Substitutions in a nanobody against a Poribacteria acylphosphatase

The target is an acylphosphatase from Poribacteria bacterium.

Target sequence: MVVAFDVRVSGRVQGVGYRYYARACADTAGVAGYVRNVPNGMVEAVIVGSAEACDEMLRALRKGPLGGRVDDVTAHRLSPPPRYDDFRVTY

Starting nanobody, numbered sequentially like the target: QVQLVESGGGLVQAEGSLRLSCLVSGDTLDAIAMGWYRQAPGKQREFVARIWRSGSTYYADSVRGRFTISKDNSKKTLYLQMGSLQPEDTAVYYCRLNGGSTYWGQGTQVTVSS

Predicted structure:
């Protein structure tokens, strides 16, 4: 069953390559969706895939790139799961 | 039920080429992406290449420029064209489909001799 999550990441996560780190992680885990910076300093993502692939992606998002610091990751299930055909960095 | 069957592996000399195929059967309406992974003896399975439902592709750094992933929807087949093969490319290569579930093939052995 395809599942989806709305994900918010706080910390020092903007301007540190987080979005491109997230894209690489999504490519390796095989989840679709997007990642973007939001005005409040957080990173927002939507991830869509199998439960296993989404778990892999969430673990990677909690780790983050070497140049940043991840303070918190929250994830909320989206129902119905939105449709995406790849994973993109948006602005 | 989705089934994935890899073929095209074998023994090849360094700098040689092989094309792997992955035949897909079953219902793939919820498929989002397909990819290739490999596992060398004594190592963890590693990502090789991804092709998305959109047609976009992504490659591991170790194979970028040497390998090309593609698919033929009419034949329900995913391909991996491998060029400039080196002994470190020796591994069992697995096809993966990501959708509502994750599916793996049985793997096909690629051995690159020096």
């Amino acid at each position: 069953m395809v599942v989806a999550f709305d994900v918010r990441v706080s910390g020092r996560v903007q301007g540190v390559g987080y979005r491109y780190y997230a894209r690489a992680c999504a490519d390796t885990a095989g989840v679709a969706g997007y990642v973007r910076n939001v005005p409040n300093g957080m990173v927002e993502a939507v991830i869509v895939g199998s439960a296993e692939a989404c778990d892999e992606m969430l673990r990677a998002l909690r780790k983050g790139p070497l140049g940043g610091r991840v303070d918190d990751v929250t994830a909320h299930r989206l129902s119905p799961p939105p449709r995406y055909d790849d994973f993109r960095v948006t602005y | 039920q989705v089934q994935l069957v890899e073929s095209g592996g074998g023994l090849v000399q360094a700098e040689g080429s092989l094309r792997l195929s992955c035949l897909v059967s079953g219902d793939t309406l919820d498929a989002i992406a397909m990819g290739w992974y490999r596992q060398a003896p004594g190592k963890q399975r590693e990502f090789v290449a991804r092709i998305w439902r959109s047609g976009s592709t992504y490659y591991a750094d170790s194979v970028r420029g040497r390998f090309t992933i593609s698919k033929d929807n009419s034949k329900k087949t995913l391909y991996l064209q491998m060029g400039s093969l080196q002994p470190e490319d020796t591994a069992v290569y697995y096809c993966r489909l990501n959708g509502g579930s994750t599916y793996w093939g049985q793997g096909t052995q690629v051995t690159v001799s020096s």

All structures and binding outcomes here come from computational prediction, and none has been measured.

The first mutant, G99K, seems to hurt predicted binding. In the starting design, which is the initial template, Gly99 of CDR3 forms a backbone-to-backbone hydrogen bond with the target's Ser50. With lysine there, the model cannot place the nanobody reliably, so no new contacts can be read.

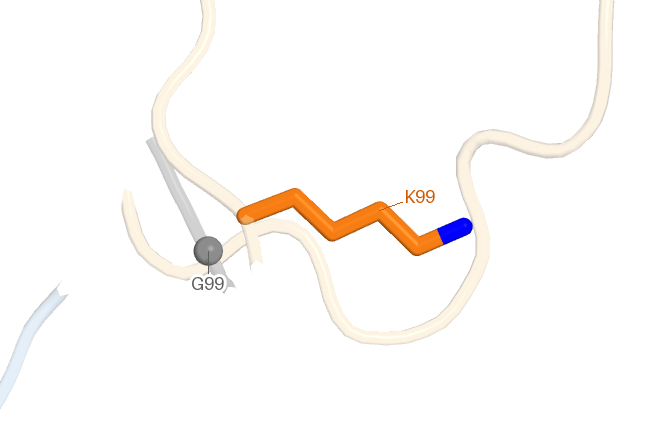
G99K, with no target residue near enough to draw; close-ups show the old side chain in gray, the new one in orange and target residues in blue. Only one of the repeated predictions is pictured each time, with dashes for its possible hydrogen bonds; the description keeps to bonds found in a majority of the models.

Introducing G99Y decreases the predicted affinity, and the binding geometry is again uncertain. Tyrosine and lysine have little in common except size, which suggests that the bond to the target's Ser50 depends on glycine's compactness or backbone freedom.

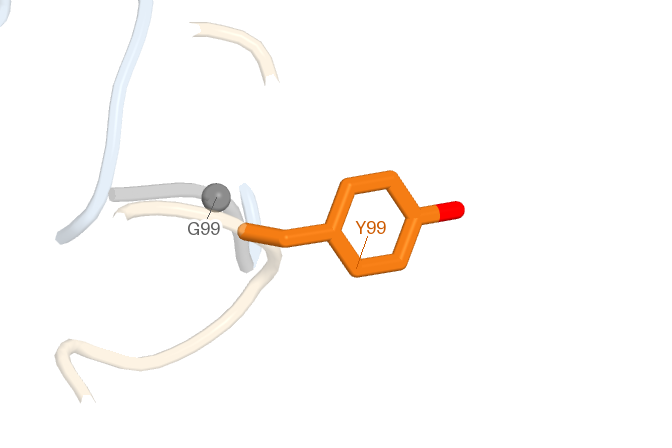
G99Y, with no target residue close enough to be shown.

Under N98S, computed affinity holds about steady. Serine rests against the target's Gly30 just as Asn98 of CDR3 does, so another small polar residue appears to serve here. The binder's Arg50 gains contact with target Asp27, and its Arg96 bonds to the backbone of target Ala29, without a net benefit. The template keeps Asn98.

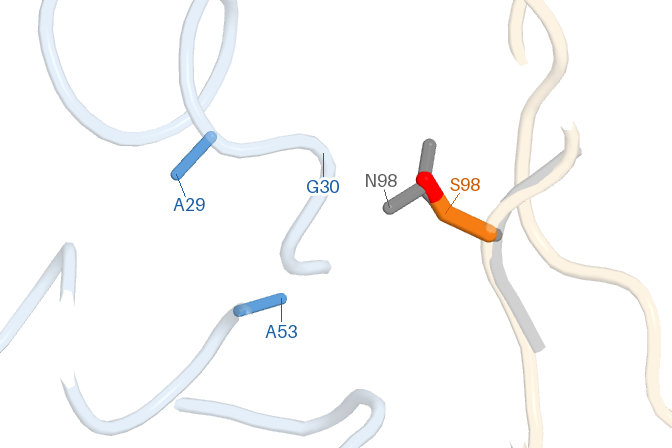
N98S beside target residues Ala29, Gly30 and Ala53.

With R53W, modelled binding deteriorates relative to the template. Arg53 of CDR2 lies along a target loop, forming a salt bridge with Asp85 and a hydrogen bond to the backbone of Tyr84, although the like-charged Arg83 is close by. The mutant has no dependable binding geometry, plausibly because tryptophan cannot replace the charge pairing.

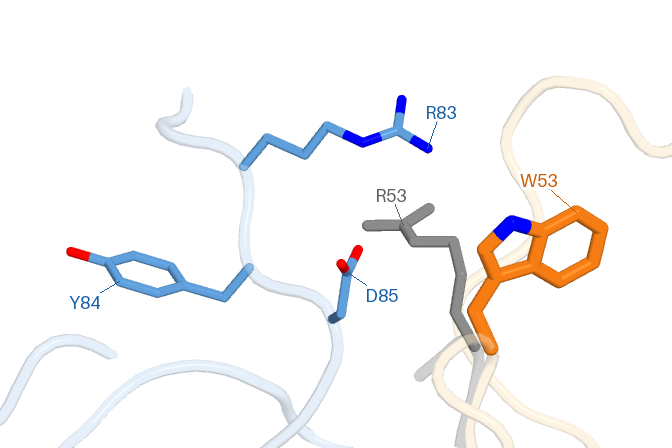
R53W with Arg83, Tyr84 and Asp85 of the target.

I32E looks harmful to predicted binding. Ile32 of CDR1 sits against the target's Val2 and Val48, a small hydrophobic patch, and the glutamate mutant cannot be docked with confidence. Burying a carboxylate against valines would strip away its water and offer no partner in return, which may explain the loss.

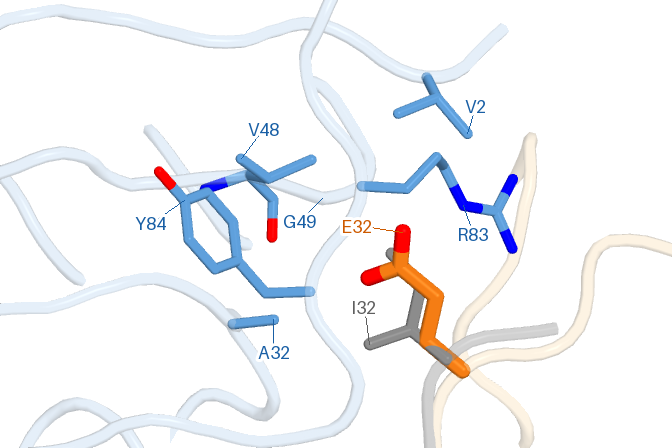
I32E amid target residues including Val2, Ala32 and Val48.

Introducing T102V increases the predicted affinity. Thr102 of CDR3 hydrogen-bonds to the target's Ser50, whereas valine, similar in shape but lacking the hydroxyl, leans on target Glu52. The binder's Arg96 and Asn98 also gain hydrogen bonds to the backbone of target Ala29 and Gly30, respectively, so the benefit may come from how the whole loop settles. This mutant becomes the template.

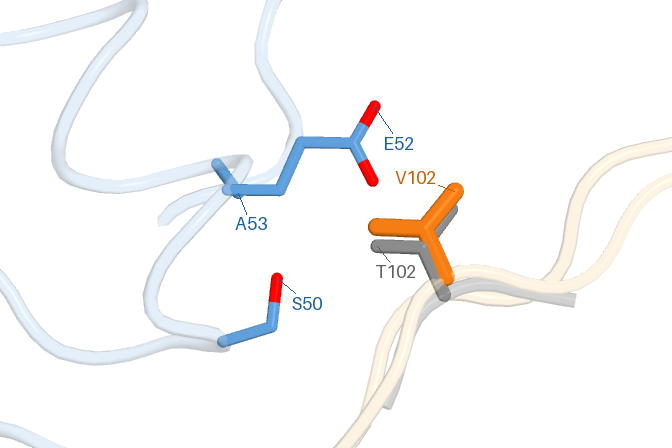
T102V near the target's Ser50, Glu52 and Ala53.

Under N98R, expected affinity goes down. Asn98 now lies against the target's Gly30 and bonds to the backbone of both Ala29 and Gly30, while the arginine mutant yields no trustworthy complex. Since serine was tolerated, a reasonable inference is that this close approach leaves too little room for a long side chain.

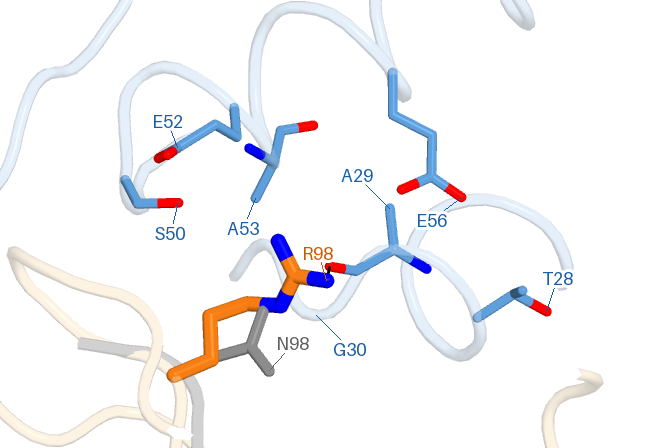
N98R with nearby target residues, including Ala29, Gly30, Glu52 and Glu56.

With Y58H, predicted binding improves. Tyr58 of CDR2 rests on Ala24 and Asp27 of a target helix. Histidine gives up Ala24 but keeps the Asp27 contact and adds a hydrogen bond to it, a polar pairing that probably suits this acidic spot. Elsewhere in the binder, Trp52 loses its own hydrogen bond to Asp27, and Ser54 gains one to the backbone of target Asp85. His58 is carried forward.

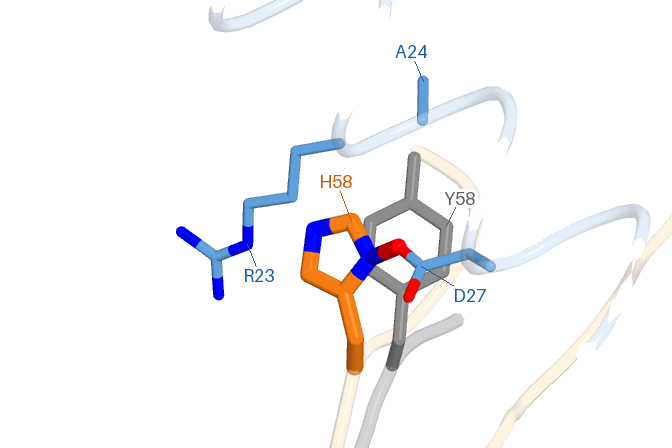
Y58H facing Arg23, Ala24 and Asp27 of the target.

W52F seems to hurt binding badly in the model. Trp52 of CDR2 spreads across the target's Asp27, Gly30, Val31, Ala32, Asp86 and Phe87, and of these phenylalanine reaches only Asp86. The binder's Phe47 also loses target Thr28, and new contacts from its Arg50 do not compensate. The smaller ring apparently cannot fill the space that the indole occupies.

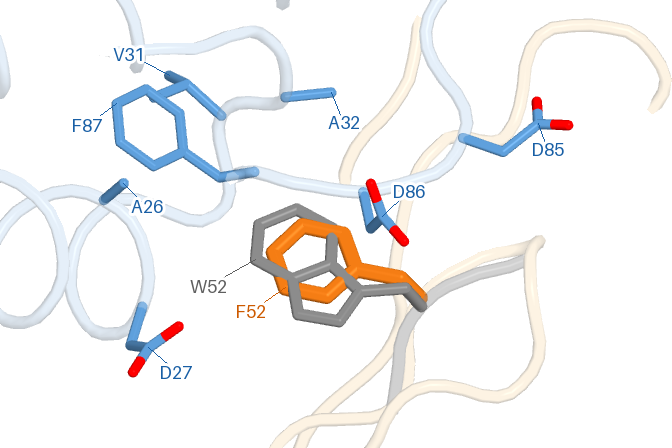
W52F among target residues including Asp27, Val31, Ala32, Asp86 and Phe87.

Introducing H58F sharply decreases the computed affinity. Phenylalanine still touches the target's Asp27 but cannot hydrogen-bond to it, and the binder's framework residue Phe47 loses its contact with that aspartate. Taken with the tyrosine result, this suggests that bonding to the carboxylate matters more than having a ring.

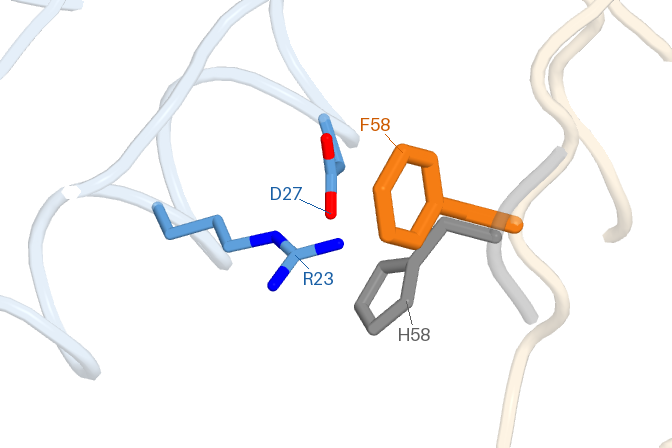
H58F next to the target's Arg23 and Asp27.

Under H58R, predicted affinity goes up. Arginine turns histidine's hydrogen bond with target Asp27 into a salt bridge and also lies against target Arg23. That brings two positive charges close together, but the pairing with the aspartate appears to outweigh the repulsion. The template now carries Arg58.

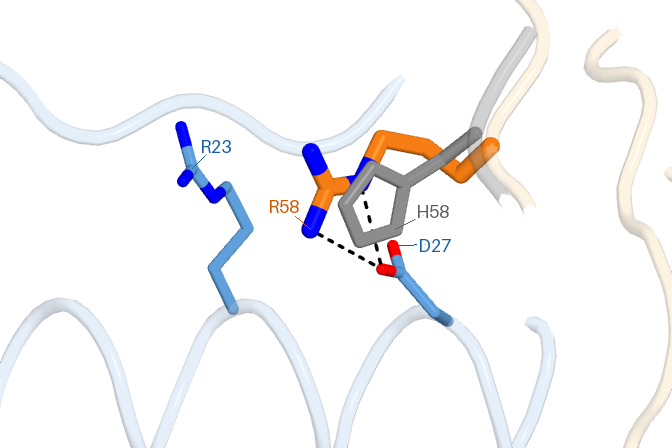
H58R with target residues Arg23 and Asp27.

With R53Y, modelled binding deteriorates greatly. Tyrosine makes no lasting contact with the target, so Arg53's salt bridge to Asp85, backbone bond to Tyr84 and contact with Arg83 all disappear. The neighbouring Ser54 of the binder also loses its hydrogen bonds to target Asp85 and Asp86. With both aromatic replacements faring worse, arginine seems to anchor this stretch of CDR2 to the acidic loop.

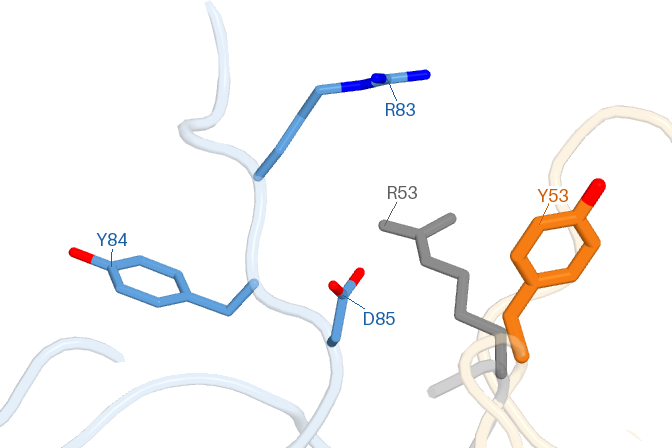
R53Y beside the target's Arg83, Tyr84 and Asp85.

G99F appears very damaging to predicted binding. The glycine's backbone bond to target Ser50 is lost, and phenylalanine finds no stable contact of its own. The binder's Ala33 picks up target Gly30 while its Ile32 leaves target Val48, hinting that bulk at position 99 shifts CDR1 as well.

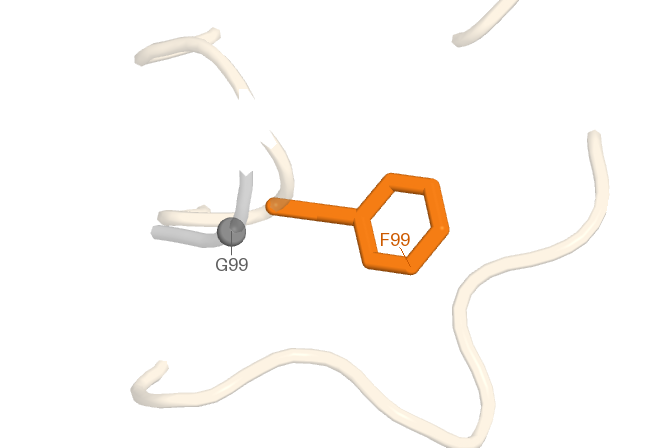
G99F, with no target residue within drawing range.

Introducing D30N/N98G greatly decreases the expected affinity. Position 30 of CDR1 only grazes the target's Val2, whether it holds aspartate or asparagine. Gly98 gives up Asn98's hydrogen bonds to the backbone of target Ala29 and Gly30 and keeps no consistent contact. The binder's Trp52 also shifts from target Asp27 and Asp85 toward Gly30, Val31 and Ala32. The contacts point toward position 98, but neither substitution is tested alone, so the blame cannot be assigned.

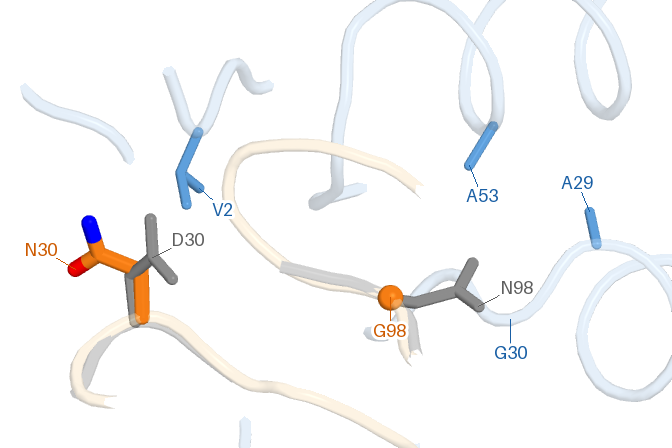
D30N/N98G with target residues Val2, Ala29, Gly30 and Ala53.

Under R96Y, predicted affinity goes down steeply. In the template, Arg96 of CDR3 bonds to the backbone of the target's Ala29 and forms a salt bridge with Glu56. The model finds no reliable arrangement for the tyrosine mutant. A rigid, neutral ring is presumably a poor stand-in for a flexible cation that can reach both partners.

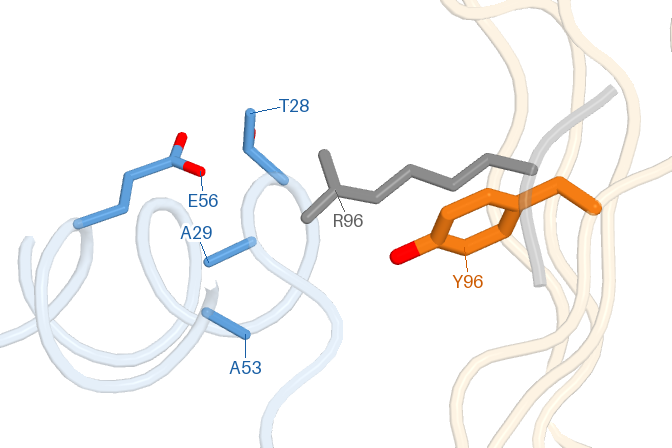
R96Y near Thr28, Ala29, Ala53 and Glu56 of the target.

With V102N, computed binding stays essentially unchanged. Asparagine trades valine's contact with target Glu52 for a hydrogen bond to Ser50, the partner threonine once had, and the binder's Trp52 again shifts toward target Gly30, Val31 and Ala32. Position 102 evidently need not be hydrophobic, and the contacts do not explain why asparagine matches valine when threonine fell short. Val102 stays.

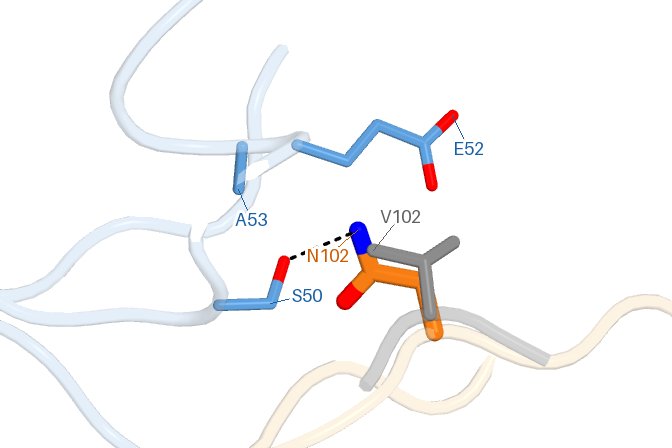
V102N with the target's Ser50, Glu52 and Ala53.

G99K, repeated on the current template, seems to hurt predicted binding severely. Lysine merely brushes the target's Val2, Gly49 and Ser50, and the backbone bond to Ser50 is gone. The binder's Asn98 also loses its close fit against target Gly30. The substitutions adopted since the first mutant have not made this position any more accommodating.

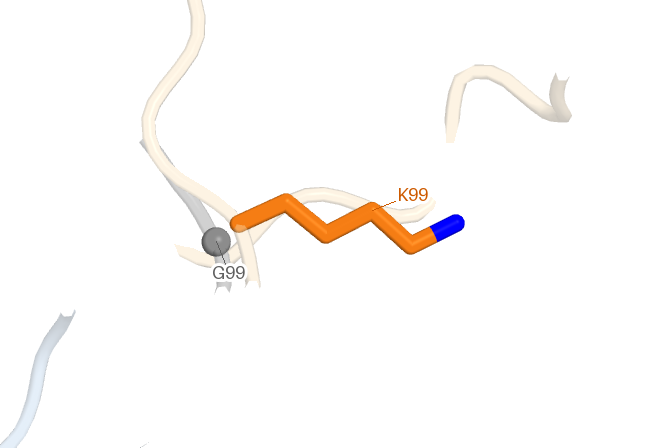
G99K on the later template, with no target residue near enough to appear.

Introducing S56N/N98D increases the modelled affinity. Asn56 of CDR2 keeps the hydrogen bond that serine makes to target Asp86. Asp98 stays against target Gly30 but loses asparagine's bonds to the backbone there, and the binder's Arg50 loses its bond to the backbone of target Thr28. The binder's Trp52 shifts toward target Gly30, Val31 and Ala32, as it also does in neutral and weaker mutants. These contacts do not account for the gain, and neither substitution can be credited separately. Both enter the template.

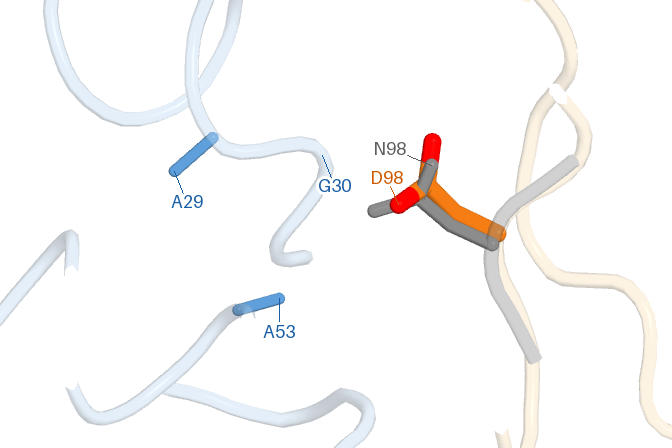
N98D beside target residues Ala29, Gly30 and Ala53.

Under R96D, predicted affinity goes down by a wide margin. Arg96's bond to the backbone of target Ala29 is lost, and aspartate holds no persistent contact. More of CDR3 lets go too: Asp98 leaves target Gly30, and Gly99 and Gly100 lose their backbone bonds to target Ser50 and Met1. A short acid cannot donate arginine's hydrogen bond and may be repelled by target Glu56. As with tyrosine, the result suggests that Arg96 helps hold the loop in place.

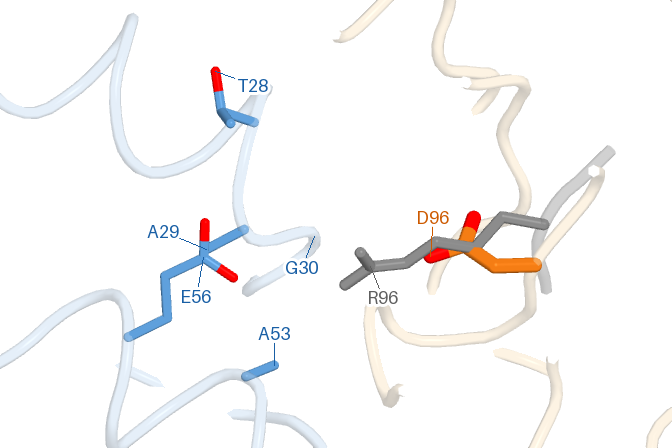
R96D with target residues including Ala29, Gly30 and Glu56.

The best design overall is the S56N/N98D mutant, which carries S56N/Y58R/N98D/T102V relative to the start. It is predicted to bind far better than the starting nanobody, and its interface is modelled with confidence.

Final sequence: QVQLVESGGGLVQAEGSLRLSCLVSGDTLDAIAMGWYRQAPGKQREFVARIWRSGNTRYADSVRGRFTISKDNSKKTLYLQMGSLQPEDTAVYYCRLDGGSVYWGQGTQVTVSS

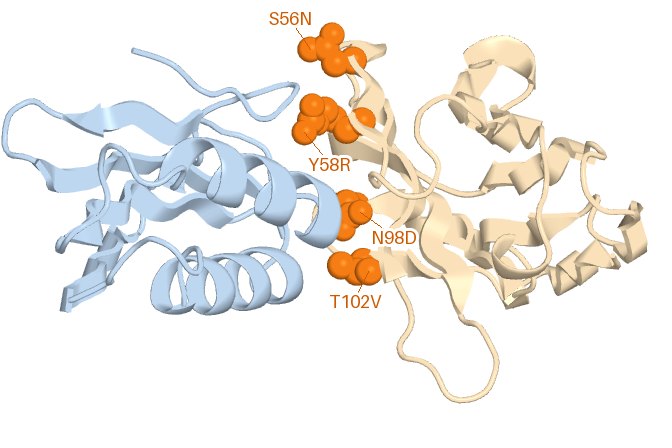
The final complex, with the target in pale blue, the binder in pale orange and the side chains that differ from the start as orange spheres.

Against this target, the predictions favor a CDR2 that combines a large aromatic residue with partners for exposed aspartates. Trp52 covers the surface formed by the target's Ala26, Gly30, Val31, Ala32, Asp86 and Phe87, and phenylalanine is a poor replacement. Arg53 pairs with target Asp85 and Arg58 with target Asp27, each despite a nearby target arginine. At position 58, arginine is preferred to histidine, and histidine to tyrosine or phenylalanine. The binder's Ser54 and Asn56 add hydrogen bonds to target Asp86, while its Tyr37, Phe47 and Arg50 meet the target helix at Asp27 and Thr28.

In CDR3, the predictions favor a close approach to the target's backbone: Arg96 bonding to Ala29, a small polar or acidic side chain at position 98 against Gly30, and Gly99 and Gly100 bonding to Ser50 and Met1. Position 102 accepts valine or asparagine. In CDR1, hydrophobic Ile32 suits the target's Val2 and Val48. The substitutions to avoid, according to the model, are bulky residues at 99, arginine at 98, an acid at 32 or 96, a smaller ring at 52, and aromatic rings in place of the arginines at 53, 58 and 96.